Shaping a minibinder against a bacterial valyl-tRNA synthetase arm domain protein

The target, a valyl-tRNA synthetase tRNA-binding arm domain-containing protein: MANYKKDLGWGREYVIEYVEEFELIKSVVEKLRSLRGLFAIDPATRITVYSGSQLLQKYSQYLGFIAKCDVKKFNDGKLYEVKINQANSFGIDILSYVMDRVEEINKTNKEIASLEKQIGGLEKKLSNLKFIEHASVETVEESKENLSQRKIELENQREKLEVLNDKNED

The starting binder, 82 residues long: SPEEERQIKIMNKEFEIALLKFPISLVREEMAYIEEMLRDHRGEMSPRIIRSFKSEYRNYQKLLRAYKRQLRQAQRELAALQ

The two are predicted to dock like this:
């Protein structure tokens, strides 16, 4: 197909610019979904983020409809900061959306203990010569990937716990 | 020139159509997440949270239909320009 316009429906230069802005907005939506899951925020709760980013302001209607999210410019309070890239970030008063702080602390401590146990088991498995000698390369790589994923989740849970224990001191 | 103006309108409409595909894709991703939560994690959620997910899923269905109507209208307008 030689007709670039017909095949894509736009000029290439316009496509590239909006694809980059779309990827930014997609990243924001994905991070908000992740934060809602991590902090157990009710799916129906509308949240507010604070950002000086002109791009987040430009696409605030999409964020409103799709992520249940309002975009405002500033808040004097202590905010949970999320960096999307060098030029674009937002803050959120994450604790204001946590329904039961004590319950979430207890759940987070249980999850940390569970992850520590799983990581210990995976580390023992990967240091076992019989496992390394008998398992396929694919099985060993799967175990390494599982370990990496559990370590990332553990760090997320530890960060969550730190935020839940914050008494407005920073 | 009238023909140049017509071609600009065609290009703008084609761009509008392509841009509508982005929010449609995002809504579908949110709906897929809700489907996964309701299928795989129901026992981990309170009845209140389950109701919230179901309500949000219905809202996304309405939003998706609205975006699809906009897409169909833009496609009809493009056809009228050609």
């Amino acid at each position: 197909m030689a007709n670039y316009k017909k095949d894509l429906g736009w000029g290439r230069e316009y496509v590239i610019e909006y694809v980059e802005e779309f990827e930014l907005i997609k990243s924001v939506v994905e991070k908000l979904r992740s934060l809602r899951g991590l902090f157990a925020i009710d799916p129906a709760t509308r949240i507010t983020v604070y950002s000086g980013s002109q791009l987040l302001q430009k696409y605030s209607q999409y964020l409103g409809f799709i992520a249940k999210c309002d975009v405002k410019k500033f808040n004097d309070g202590k905010l949970y900061e999320v960096k999307i890239n060098q030029a674009n970030s937002f803050g959120i008063d994450i604790l204001s959306y946590v329904m039961d702080r004590v319950e979430e602390i207890n759940k987070t401590n249980k999850e940390i203990a569970s992850l520590e146990k799983q990581i210990g088991g995976l580390e023992k498995k990967l240091s076992n010569l019989k496992f390394i000698e008998h398992a396929s390369v694919e099985t060993v790589e799967e175990s390494k990937e599982n370990l990496s994923q559990r370590k990332i989740e553990l760090e997320n849970q530890r960060e969550k716990l730190e935020v839940l224990n914050d008494k407005n001191e920073d | 020139s009238p023909e140049e103006e017509r071609q600009i309108k065609i290009m703008n409409k084609e761009f509008e159509i392509a841009l509508l595909k982005f929010p449609i894709s995002l809504v579908r991703e949110e709906m897929a997440y809700i489907e996964e939560m309701l299928r795989d994690h129901r026992g981990e959620m309170s009845p209140r949270i389950i109701r919230s997910f179901k309500s949000e899923y219905r809202n996304y269905q309405k939003l998706l239909r609205a975006y699809k109507r906009q897409l169909r209208q833009a496609q009809r307008e493009l056809a009228a320009l050609q």

Two binder helices cover the site. The first lies along target Y18, F22, K26, V29 and R33. The second meets the target loop at D42, P43 and A44, along with F65, I66 and K68. All structures and outcomes here are computed, and it would take experiments to confirm them. Each candidate carries substitutions in the template, the best binder so far, and is compared with it.

Candidate 1 makes F22→L and Y33→E. Binder F22 rests against the target's own F22, and Y33 against target R33. The result is far inferior by the score, with no reliable pose. Glutamate could pair with arginine, but that may not repay the loss of two aromatic faces.

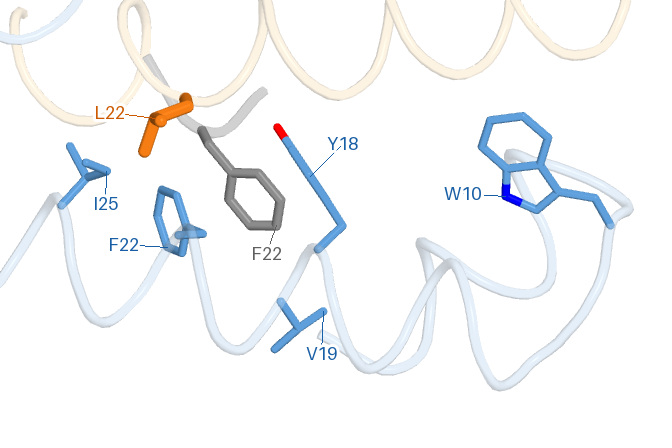
F22→L beside target Y18, F22 and I25, with the old side chain gray, the new one orange and target residues blue. Only one of the repeated predictions is pictured each time, with dashes for its possible hydrogen bonds; some don't hold up in repeat predictions, and the text doesn't count them.

Candidate 2 tries F53→I and Y60→I. F53 covers target P43, while Y60 leans on target I66 and hydrogen-bonds to its backbone. By the score it is much inferior, and its placement is uncertain. Isoleucine offers neither a flat ring for proline nor a side-chain hydrogen bond, and either loss could matter.

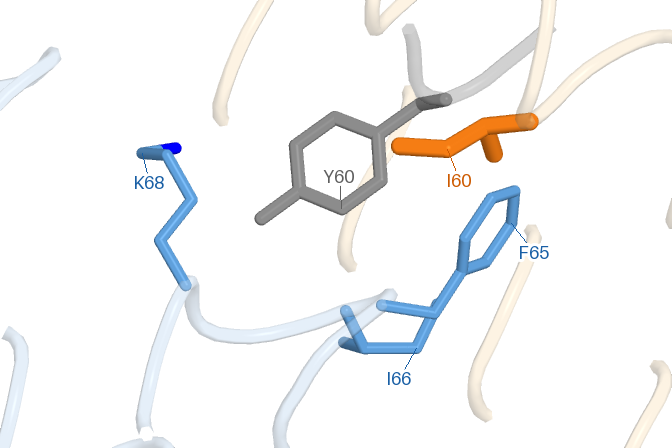
Y60→I with target F65, I66 and K68.

Candidate 3 pairs Q7→M with I49→V. Q7 has no stable contact, and I49 sits against target D42 and P43. The pair proves far inferior, leaving no dependable pose. Valine may be too short to reach the loop, though its effect is not isolated.

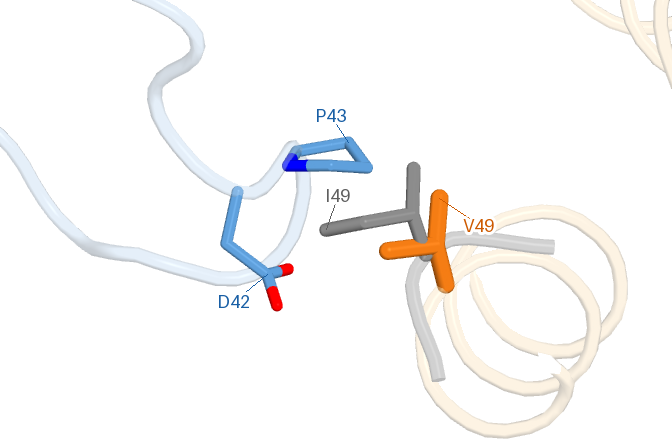
I49→V with target D42 and P43.

Candidate 4 combines F15→Y, R48→K and I50→V. F15 touches target Y14 and Y18, R48 bridges to target D42 and touches M99, and I50 has no lasting partner. It is superior by the score and becomes the template. Y15 adds target V15 to its contacts, K48 keeps the salt bridge without M99, and V50 stays unengaged. Broader packing at 15 may help, but the credit belongs to the set.

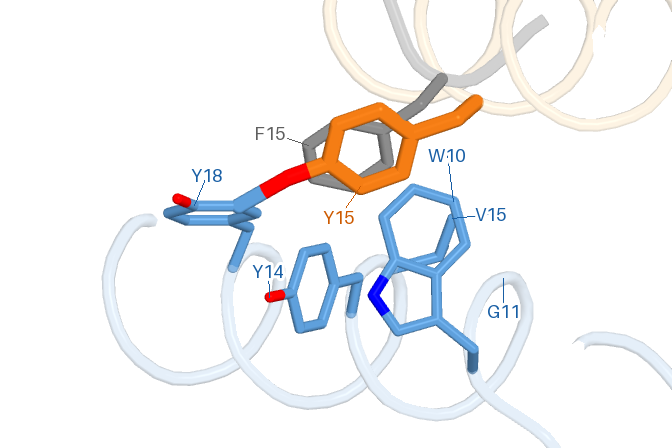
F15→Y with target Y14, V15 and Y18.

Candidate 5 carries E4→V and L26→H. E4 makes no steady contact, while L26 lies against target K26 and I66. The score marks it inferior. H26 touches target F22, K26, V29 and Y62, hydrogen-bonding to Y62, but gives up I66. The binder shifts and Y15 leaves target Y18. A polar ring may suit this largely nonpolar patch less than leucine does.

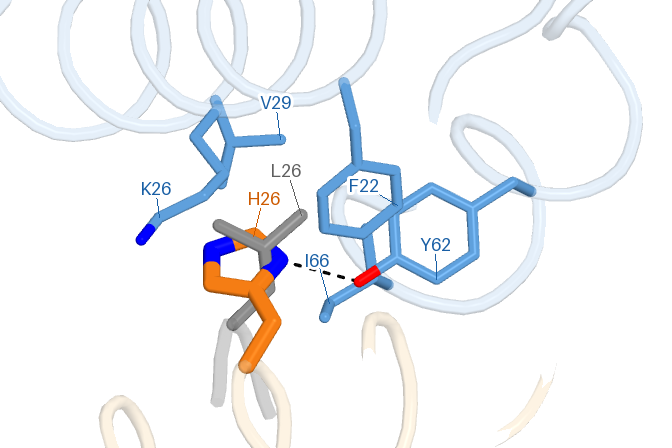
L26→H with target F22, K26, V29, Y62 and I66.

Candidate 6 makes N12→A, at a position without a regular partner, and Y60→L, at the tyrosine bonded to the backbone of target I66. This too is inferior. L60 only grazes I66, and the pose moves. As with isoleucine, the missing hydrogen bond is a plausible cause.

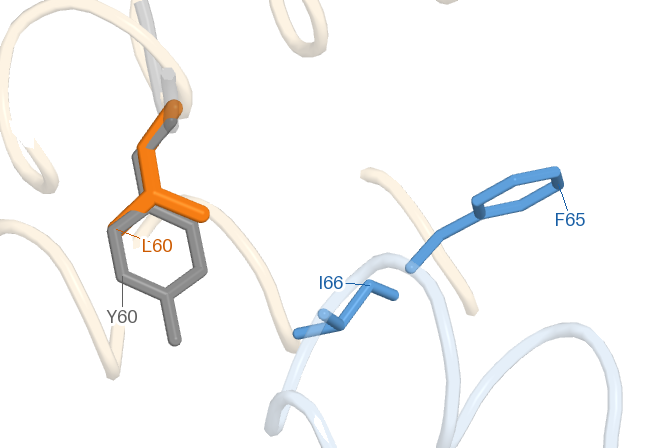
Y60→L with target F65 and I66.

Candidate 7 brings Y15→F and S52→N. Y15 contacts target Y14, V15 and Y18, and S52 hydrogen-bonds to target D42 beside P43. It comes out inferior by the score. Both replacements keep those contacts, F15 adding target W10 and N52 adding A44, while binder E30 loses target V29. These contacts do not clearly explain the decline.

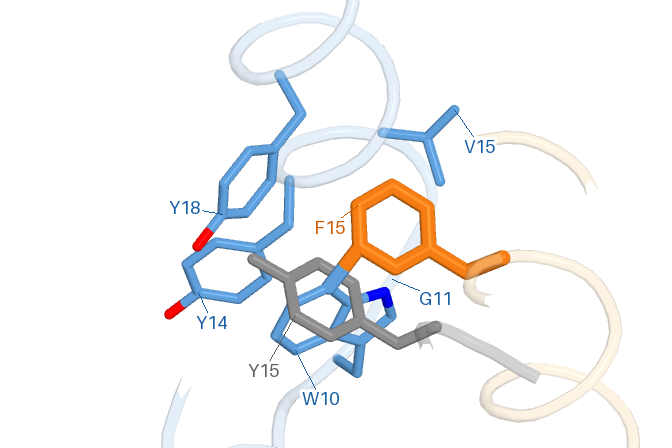
Y15→F with target W10, Y14, V15 and Y18.

Candidate 8 tests M11→A and I49→M. M11 skims target W10 and G11, and I49 meets target D42 and P43. The candidate is superior, so both substitutions enter the template. A11 has no steady partner, M49 touches D42, and the binder shifts, shedding several contacts on its first helix. Flexible methionine may let the loop seat differently, but the gain has no clear explanation.

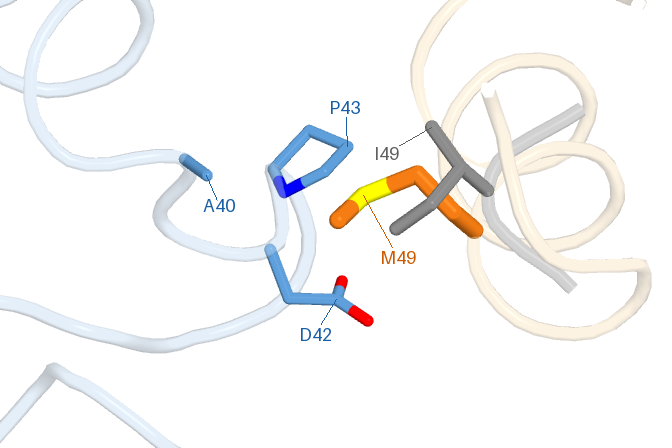
I49→M with target A40, D42 and P43.

Candidate 9 joins E30→H, Y33→Q and Y67→M. E30 forms a salt bridge with target R33, Y33 lies against that arginine, and Y67 brushes target Y62 and I66. It is far inferior by the score and finds no trustworthy pose. Removing both the charge and the ring beside R33 probably contributes.

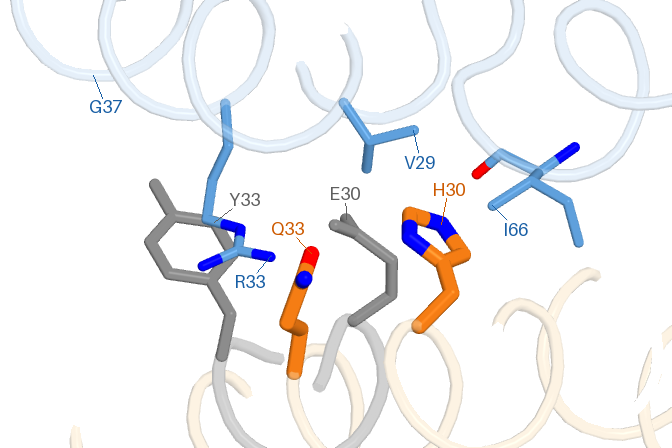
E30→H and Y33→Q with target V29, R33 and G37.

Candidate 10 makes E16→A, L19→H and L26→F. E16 grazes target W10, L19 contacts target Y18, and L26 meets target K26 and I66. The score rates it much inferior, and the pose is unresolved. Rigid rings may fit poorly in the spaces the two leucines fill.

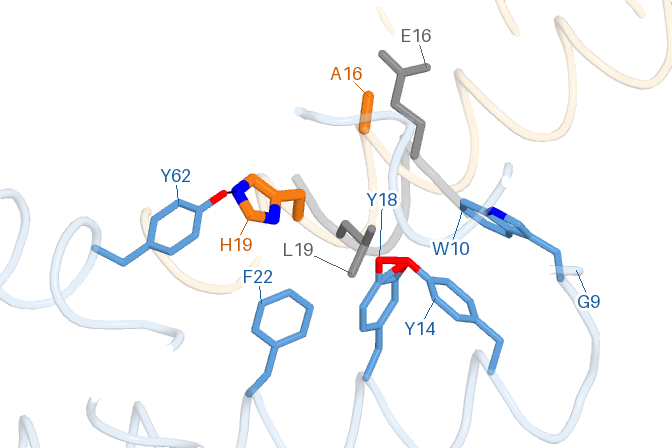
L19→H and E16→A with target W10, Y18, F22 and Y62.

Candidate 11 tries E16→Y, L20→W and Y33→T. E16 lightly meets target W10, L20 has no stable partner, and Y33 covers target R33. The outcome is far inferior. Y16 holds no contact, W20 reaches target V15, and T33 still touches R33. Threonine may cover the arginine less well than tyrosine, though the contacts leave the cause open.

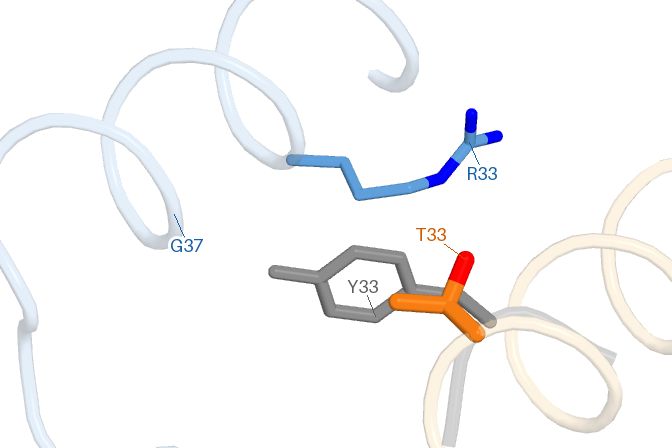
Y33→T with target R33 and G37.

Candidate 12 pairs E30→T with Y60→F. E30 bridges to target R33, and Y60 bonds to the backbone of target I66. By the score it is greatly inferior, with no credible placement. Phenylalanine keeps the ring but lacks the hydroxyl, and threonine lacks the charge, so two likely polar anchors go at once.

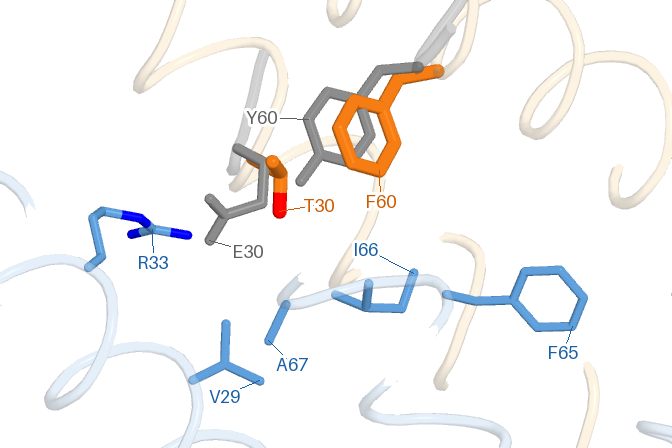
E30→T and Y60→F with target V29, R33, F65 and I66.

Candidate 13 carries L19→F and Y67→V. L19 rests on target Y18, and Y67 has only glancing contact with target Y62 and I66. It is inferior to the template. F19 meets target F22 instead of Y18, V67 has no steady contact, and the pose shifts. The larger ring may be displacing the helix.

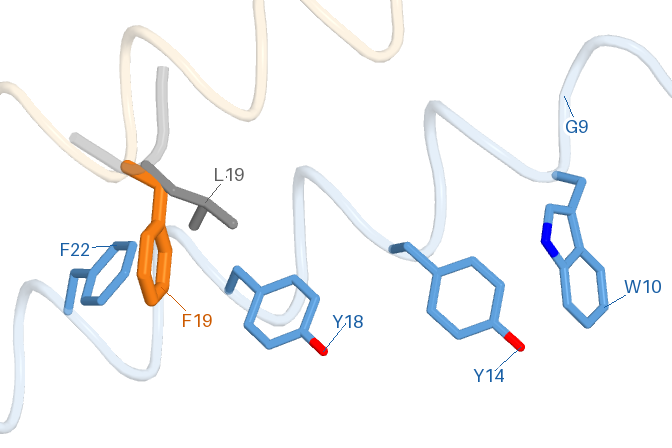
L19→F with target Y14, Y18 and F22.

Candidate 14 combines L19→F, F22→M and E56→W. L19 and F22 touch target Y18 and F22 respectively, while E56 lies against target P43 and A44 and bridges to K68. The combination is far inferior and cannot be placed reliably. The lost ring at 22 or lost charge at 56 may explain why it fares below the previous L19→F candidate.

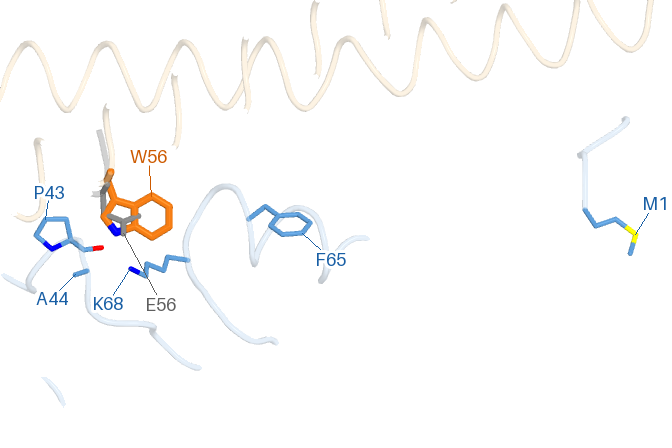
E56→W with target P43, A44, F65 and K68.

Candidate 15 makes Y15→M, F53→L and E56→W. Y15 has no steady contact in this template, F53 covers target P43, and E56 pairs with target K68. The score finds it much inferior, and no firm pose emerges. Tryptophan cannot form the salt bridge and may crowd the loop, while leucine removes the ring beside proline.

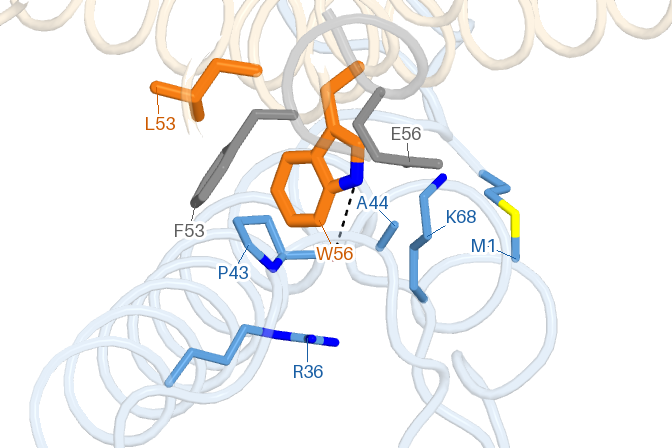
E56→W and F53→L with target P43, A44 and K68.

Candidate 16 tests L19→M, E30→P and E56→D, at residues contacting target Y18, R33 and K68 respectively. It is far inferior, its pose in doubt. Proline removes a salt bridge and may kink the helix, and aspartate keeps the charge but may fall short of K68.

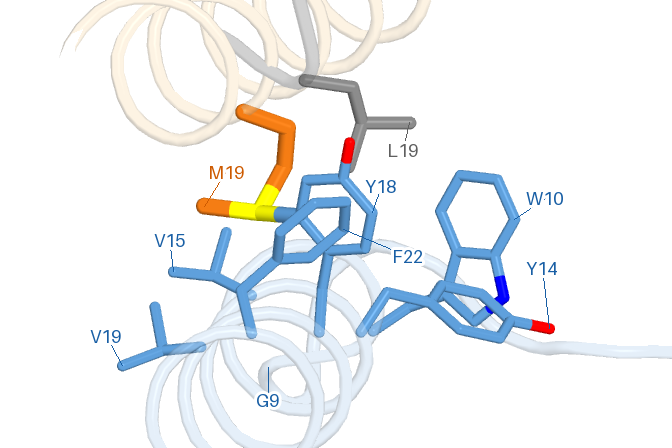
L19→M with target Y14, Y18 and F22.

Candidate 17 brings L20→W, L26→W and E29→W. L20 is unengaged, L26 meets target K26 and I66, and E29 bridges to target R33 while lying near the like-charged target E30. Far inferior by the score, it yields no convincing pose. Relief of that repulsion is probably outweighed by the added bulk and lost bridge.

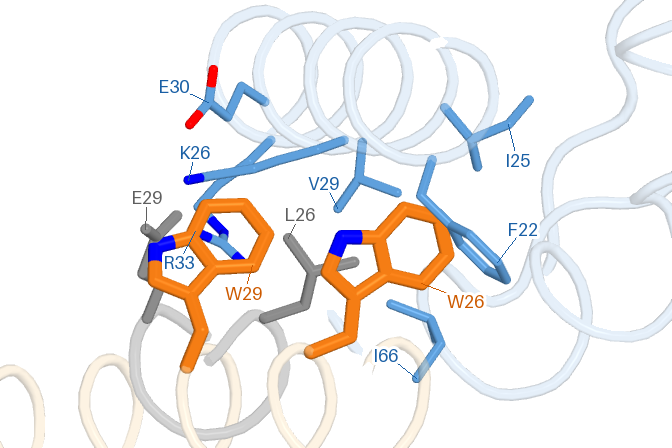
L26→W and E29→W with target K26, E30, R33 and I66.

Candidate 18 pairs E16→F with P23→L. E16 grazes target W10, and P23 has no steady contact in the template. The pair is superior by the score and is kept. F16 brushes target Y62, and L23 nestles against Y62 and I66. As the binder shifts, Y15 meets target F22 and hydrogen-bonds to Y59, and A18 reaches target Y18. Leucine plausibly fills a nonpolar gap and regularizes the helix, although neither substitution is tested alone.

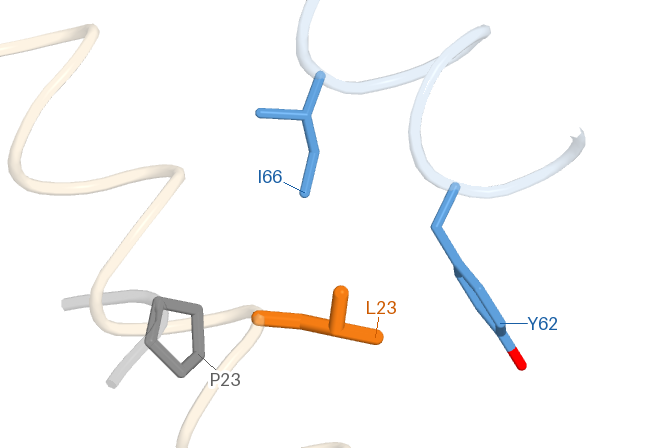
P23→L with target Y62 and I66.

Candidate 18 is the best overall, far superior to the start by the score and with a confidently predicted interface. It carries M11→A, F15→Y, E16→F, P23→L, R48→K, I49→M and I50→V.

Its sequence: SPEEERQIKIANKEYFIALLKFLISLVREEMAYIEEMLRDHRGEMSPKMVRSFKSEYRNYQKLLRAYKRQLRQAQRELAALQ

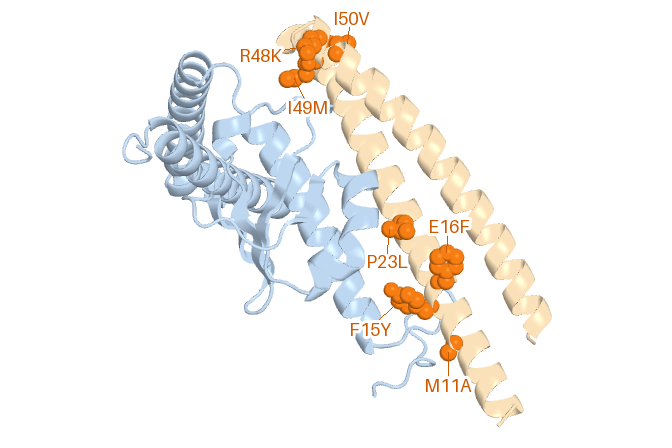
The final complex, with the target pale blue, the binder pale orange and side chains that differ from the start as orange spheres.

The predictions favor a nonpolar stripe along the binder's first helix: tyrosine at 15, phenylalanine at 22 and leucines at 19, 23 and 26, covering target Y18, F22, Y62 and I66. Beside it, glutamates at 29 and 30 pair with target K26 and R33, and tyrosine at 33 covers the arginine.

On the second helix, they favor lysine at 48 and serine at 52 for target D42, methionine at 49 and phenylalanine at 53 against P43, glutamate at 56 for K68, and tyrosine at 60 to bond with the I66 backbone.

Since substitutions come in groups, these preferences are inferences. The predictions argue against rings at binder positions 19 and 26, removing the aromatics at 22, 33 and 53, losing the hydroxyl at 60, and replacing the glutamates that reach the target's basic residues.